Client: A tryptophan on one of the target's helices sits in the middle of the site I am looking at. The target is an alpha/beta hydrolase fold-3 domain-containing protein from Pentapetalae, and the binder is an 88-residue minibinder.

Target sequence: MVKMVACDLSVLEFWVSLYATMTPTTKEVDFEILPFIRVYKDGSVERLEGSPFAPPTPDQDPETGVSSKDITISENPSVSARLYLPKLTDHTQNQKLPILVYFHGGGFCIESAFGSIYHRYLNNLVSQVHVLAISVEYRLAPEHFLPAAYEDSWAALQWVASQSAGNDKEPWLINNGDFGRIFIGGDSAGANIVHNMAMRAGVESLPCGVKILGAYLVHPYFFSSKAYGSESKEGHEKSLPHVVWDFLYPSATGSVDNPMLNPEGPGAPSLTGIGCDRMLVCVAGKDELIKERGVWYFEIMRKSGWKGEIELFEVEEESHIFHIFNIESENAKAMVKRLASFIFK

Starting binder: MKFPSSEAIKEMQKEIDETEKELRKLLKRLKEVEDSDDDDDEKEKKREEILEEIRELQKSFIKRMKKIMKKHDLDEGDLPIFVFYMPF

How do they meet?

Consultant: Every structure here is predicted, and the verdicts on binding are computed from those structures, not measured. That tryptophan is the target's Trp15. Binder helices 1 and 2 cover it and nearby Val11, Phe14 and Leu18. The binder's N-terminal end lies against target Ile117 and Phe325, while helix 3 leads to Phe88, which hydrogen-bonds to the backbone of target Gly106, Gly107 and Ala189. I call the best design so far the template, beginning with this one.

Client: What does M1A+E20Q+I81V do?

Consultant: It is predicted to weaken binding greatly. Binder Gln20 keeps the glutamate's hydrogen bond to target Trp15, and Val81 rests on target Glu49. Ala1 loses the methionine's contact with target Pro52, and binder Pro4 leaves target Phe325. A loosened N-terminal end may be responsible, but the changes cannot be separated.

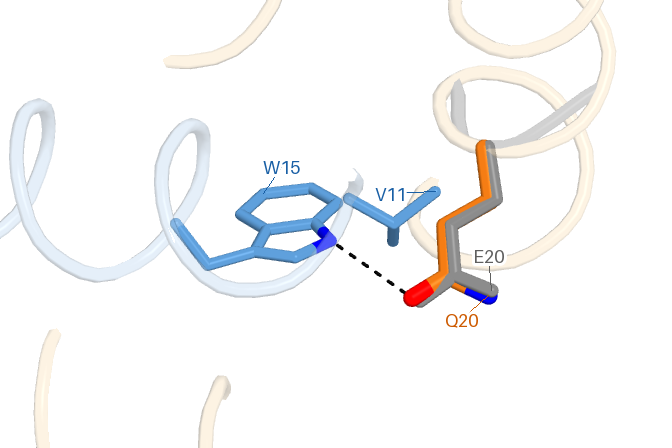
E20Q beside target Val11 and Trp15, with the old binder laid onto the new pose, the old side chain gray, the new one orange and target residues blue. The close-ups each come from a single predicted structure, whose polar contacts are dashed; the discussion ignores those that don't recur across predictions.

Client: And I16V+E20V?

Consultant: This is a much poorer predicted binder, with no reliable pose. In the template, binder Ile16 touches target Met1, Val2 and Trp15, and Glu20 hydrogen-bonds to Trp15. Two short, branched valines might cover that surface less well or strain the helix.

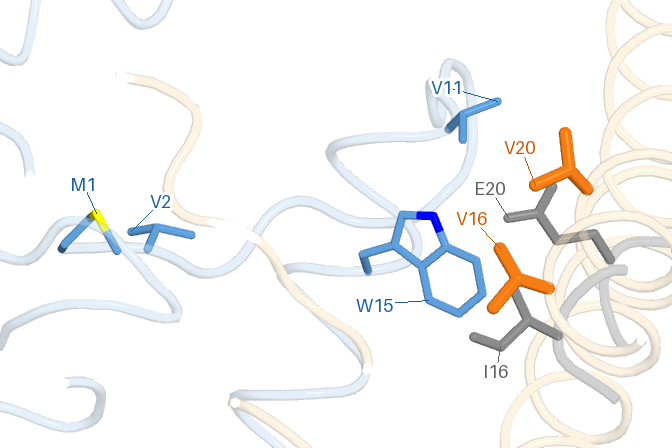
E20V and I16V with target Met1, Val2, Val11 and Trp15.

Client: What about T19Q+F82W+F88V?

Consultant: Predicted binding weakens sharply, and the binder's placement is uncertain. Its Thr19 normally lies against target Phe14 and Trp15, and its Phe82 against Phe325. Valine could hardly fill the space Phe88 occupies among target Tyr221, Leu240 and Leu289, though any of the changes may contribute.

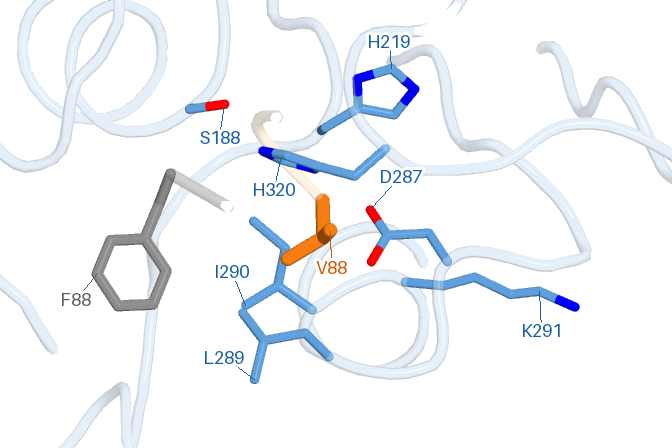
F88V laid onto the earlier pose, near target Ser188, His219, Leu289 and His320.

Client: How does Q58S+F84Y fare?

Consultant: It is a far poorer predicted binder, without a dependable pose. Serine is probably too short to span target Phe14, Ser17 and Leu18 as binder Gln58 does. Tyr84 also brings a hydroxyl into the largely nonpolar setting of target Trp15, Tyr19 and Pro35.

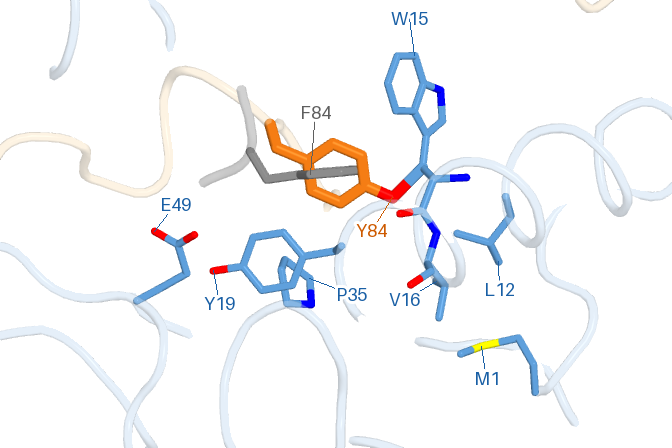
F84Y with target Trp15, Tyr19, Pro35 and Glu49.

Client: Take S6D+F84L+Y85R.

Consultant: These changes are predicted to weaken binding substantially, and the pose moves. Binder Asp6 trades a hydrogen bond with target Asn326 for a salt bridge with Arg120, but sits near the like-charged Glu328. Arg85 leaves target Ile321 for Phe325 and the His320 backbone. Leu84 only grazes target Pro35 and Phe36, so the new polar contacts may not repay the lost aromatic packing.

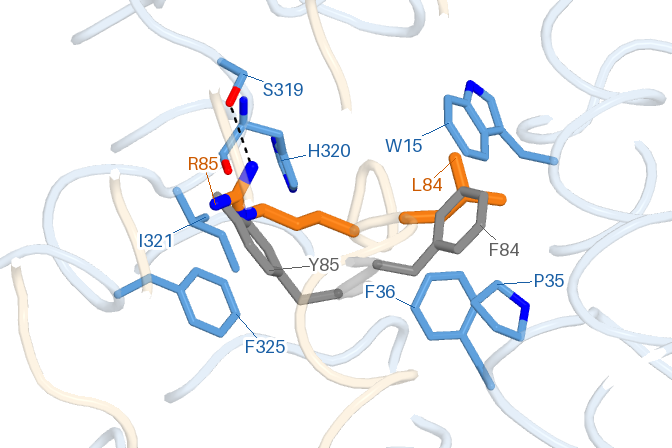
F84L and Y85R with target Pro35, Phe36, His320, Ile321 and Phe325.

Client: What happens with E20L+F61Y?

Consultant: Binding is predicted to weaken a great deal, and no trustworthy pose emerges. Leucine cannot make binder Glu20's hydrogen bond to target Trp15, and Tyr61 adds a polar group where phenylalanine meets target Trp15 and Leu18. Which matters is unresolved.

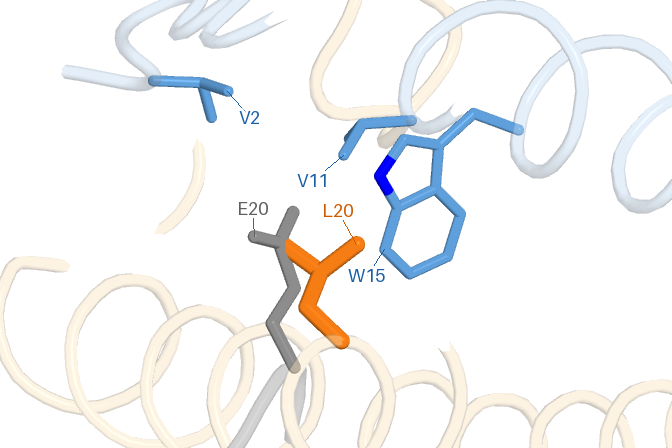
E20L with target Val2, Val11 and Trp15.

Client: And I54Y+Q58R+F82Y?

Consultant: That gives a much poorer predicted binder, whose position is unclear. Binder Ile54 and Gln58 both rest on target Phe14, so enlarging them together could crowd it. Tyr82 also adds a hydroxyl to the ring facing target Phe325.

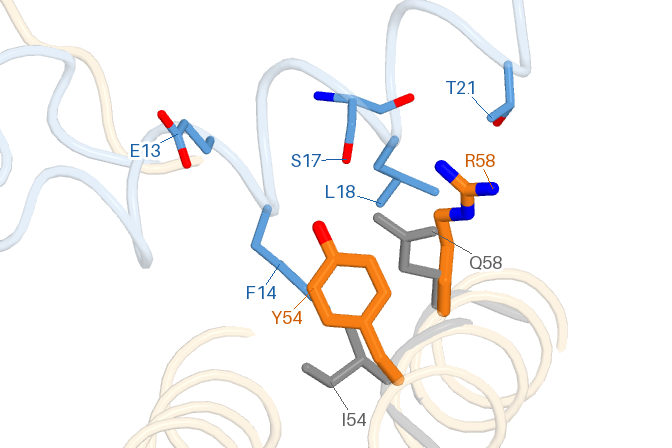
Q58R and I54Y laid onto the earlier pose, near target Phe14, Ser17 and Leu18.

Client: What of Q58E+F82L?

Consultant: Predicted binding is about the same, so the template stays. Binder Glu58 gives up the hydrogen bond to target Phe14's backbone but keeps the one to Ser17, along with its packing on Phe14 and Leu18. Leu82 still meets target Phe325, suggesting that an aromatic ring is optional there. The pose shifts, with small gains and losses elsewhere.

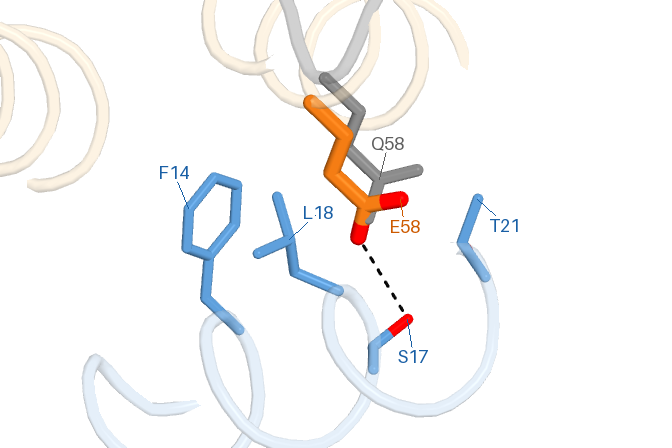
Q58E with target Phe14, Ser17, Leu18 and Thr21.

Client: How about F3Y+I16L+E20K?

Consultant: It is predicted to weaken binding severely, leaving no clear pose. Binder Phe3, which fits against target Ser116, Ile117 and Arg120, gains a hydroxyl. Beside target Trp15, residue 16 changes shape and residue 20 reverses charge. I cannot single out a cause.

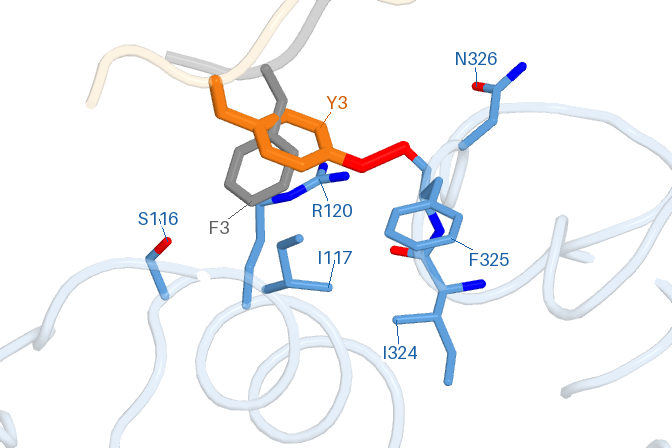
F3Y with target Ser116, Ile117, Arg120 and Phe325.

Client: And S5Q+Q58H?

Consultant: The result is a far poorer predicted binder, with no settled placement. Binder Ser5 only brushes target Glu328, so His58 is the likelier cause. Its rigid ring may be unable to lie along target Phe14 and Leu18 while reaching Ser17.

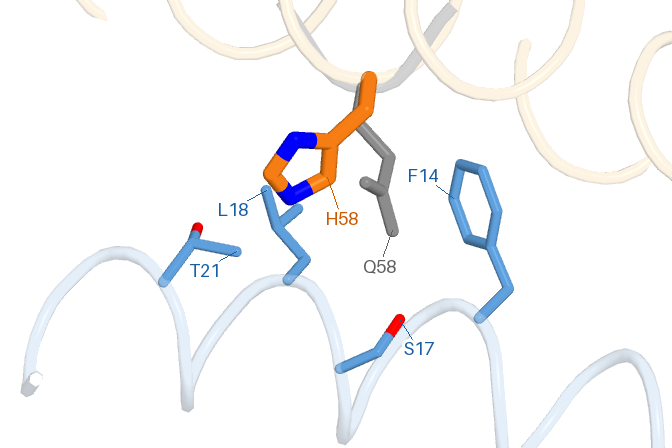
Q58H laid onto the earlier pose, near target Phe14, Ser17 and Leu18.

Client: What does I16K+L23Y do?

Consultant: It is predicted to strengthen binding and becomes the template. Binder Tyr23 keeps the leucine's contacts with target Val11 and Phe14, and adds packing on Ser10 and a hydrogen bond to its backbone. Lys16 still lies against target Trp15, although several contacts with target Met1 and Val2 disappear. The tyrosine's extra reach is a plausible explanation, but it is not tested alone.

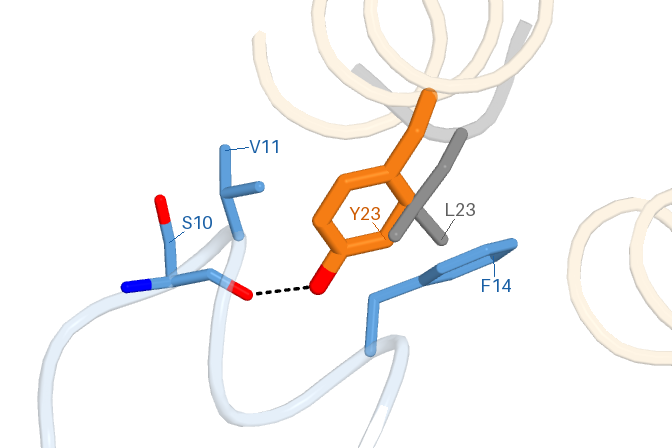
L23Y with target Ser10, Val11 and Phe14.

Client: From there, K16W+P80L?

Consultant: Predicted binding hardly moves, and neither change is kept. Binder Trp16 meets target Trp15 as the lysine does, and Leu80 takes over the proline's contacts with target Tyr19 and Met22. The added bulk finds no new partners.

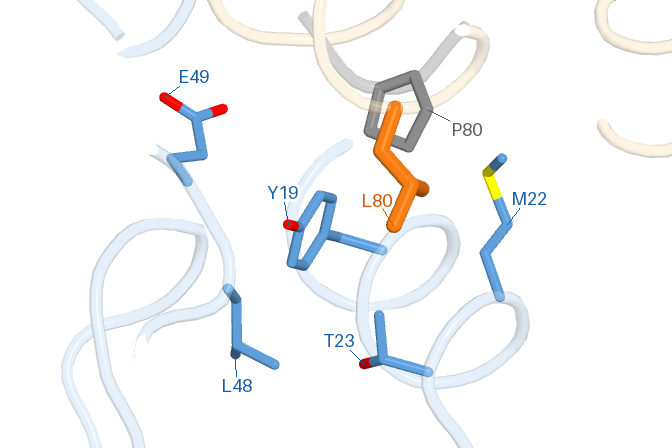
P80L with target Tyr19, Met22 and Thr23.

Client: What about Q58K+P87V?

Consultant: This is a better predicted binder, and both changes carry forward. Binder Lys58 preserves the packing on target Phe14 and Leu18 and the hydrogen bond to Ser17. Pro87 by now scarcely touches the target, whereas Val87 rests on Trp15. As the pose shifts, binder Val83 gains target Met22 and Phe88 gains Leu12, while Tyr23 loses Ser10. Replacing proline may let the tail settle better, though the lysine could share the credit.

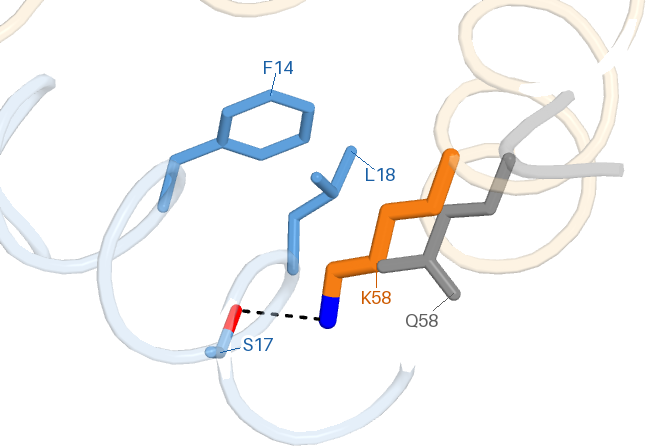
Q58K with target Phe14, Ser17 and Leu18.

Client: And E20V+R47Y?

Consultant: Binding is predicted to stay level, so the template stands. Binder Val20 still touches target Val11 and Trp15 but loses the hydrogen bond. Tyr47 reaches target Val2 and Lys3, where the arginine has no lasting contact. Either that compensates or the bond is dispensable here, which cautions against blaming residue 20 alone for the earlier losses.

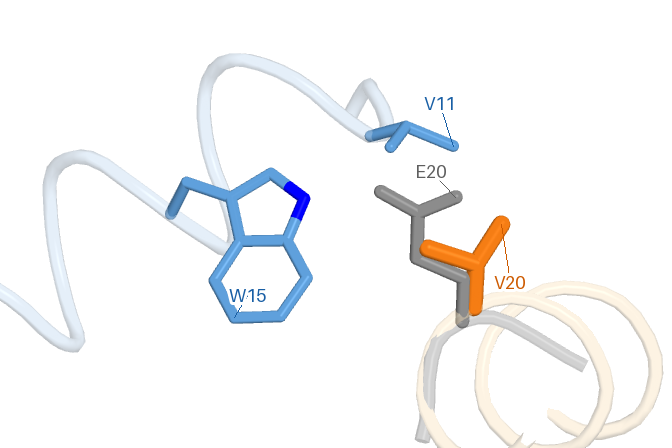
E20V with target Val11 and Trp15.

Client: How does L30Q+L79M come out?

Consultant: It is an equally good predicted binder, more or less, and is not adopted. Binder Gln30 drops the leucine's contact with target Ala6, apparently a minor one. Met79 replaces one flexible nonpolar side chain with another against target Met22.

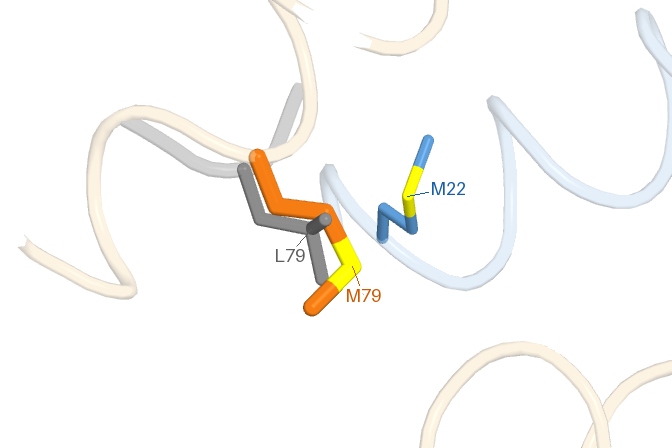
L79M with target Met22.

Client: And I54L+V87I?

Consultant: There is no real difference in predicted binding, and the template remains. Binder Leu54 still meets target Phe14, and Ile87 still meets Trp15. Both sites seem to tolerate similar aliphatic side chains.

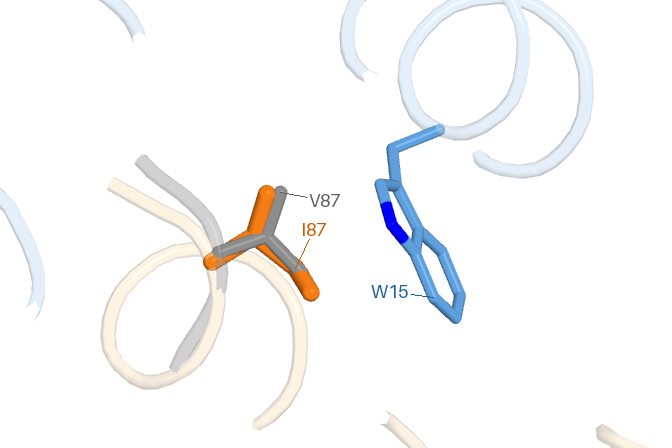
V87I with target Trp15.

Client: What does S6N+I81R+M86L do?

Consultant: It is predicted to strengthen binding and becomes the template. Binder Ser6 by now only skims target Glu328, whereas Asn6 packs against it and hydrogen-bonds to Asn326. Arg81 replaces a loosely touching isoleucine and bonds to target Gly50's backbone. Leu86 keeps the backbone hydrogen bond to target Ser319 and adds Phe325. Binder Asp17 also gains a salt bridge with target Lys286, though Glu20 nears the like-charged Glu288. Each change adds a contact, so none takes sole credit.

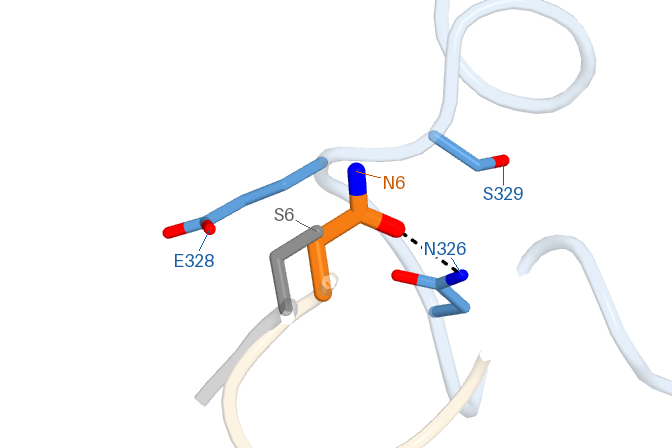
S6N with target Asn326, Glu328 and Ser329.

Client: Which design is best overall?

Consultant: That one, carrying S6N+I16K+L23Y+Q58K+I81R+M86L+P87V. It is a far better predicted binder than the start, with a confidently modelled interface.

Final binder: MKFPSNEAIKEMQKEKDETEKEYRKLLKRLKEVEDSDDDDDEKEKKREEILEEIRELKKSFIKRMKKIMKKHDLDEGDLPRFVFYLVF

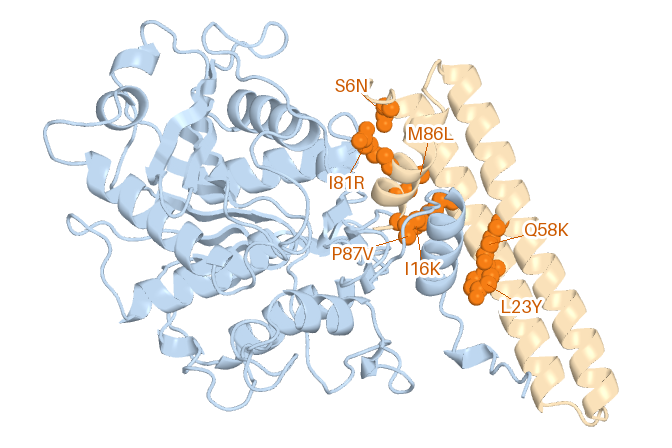
The final complex, with the target pale blue, the binder pale orange and side chains that differ from the start as orange spheres.

Client: So what does this target want?

Consultant: The predictions favor broad nonpolar cover of target Val11, Phe14, Trp15, Leu18 and Met22. On the binder, that means tyrosine at 23, aliphatic residues at 54, 79 and 87, and phenylalanine at 61, 84 and 88. Residue 58 seems to need a slender chain with a polar tip to reach target Ser17, as lysine, glutamine and glutamate offer. Around target Ile117 and Phe325, they favor binder Phe3 and nonpolar residues at 82 and 86. At the rim, binder Asn6 and Arg81 supply hydrogen bonds.

They disfavor designs with serine, histidine or arginine at binder position 58, with Phe84 or Phe88 replaced, or with tyrosine in place of an interface phenylalanine. All of those come with other changes, so they are cautions rather than rules.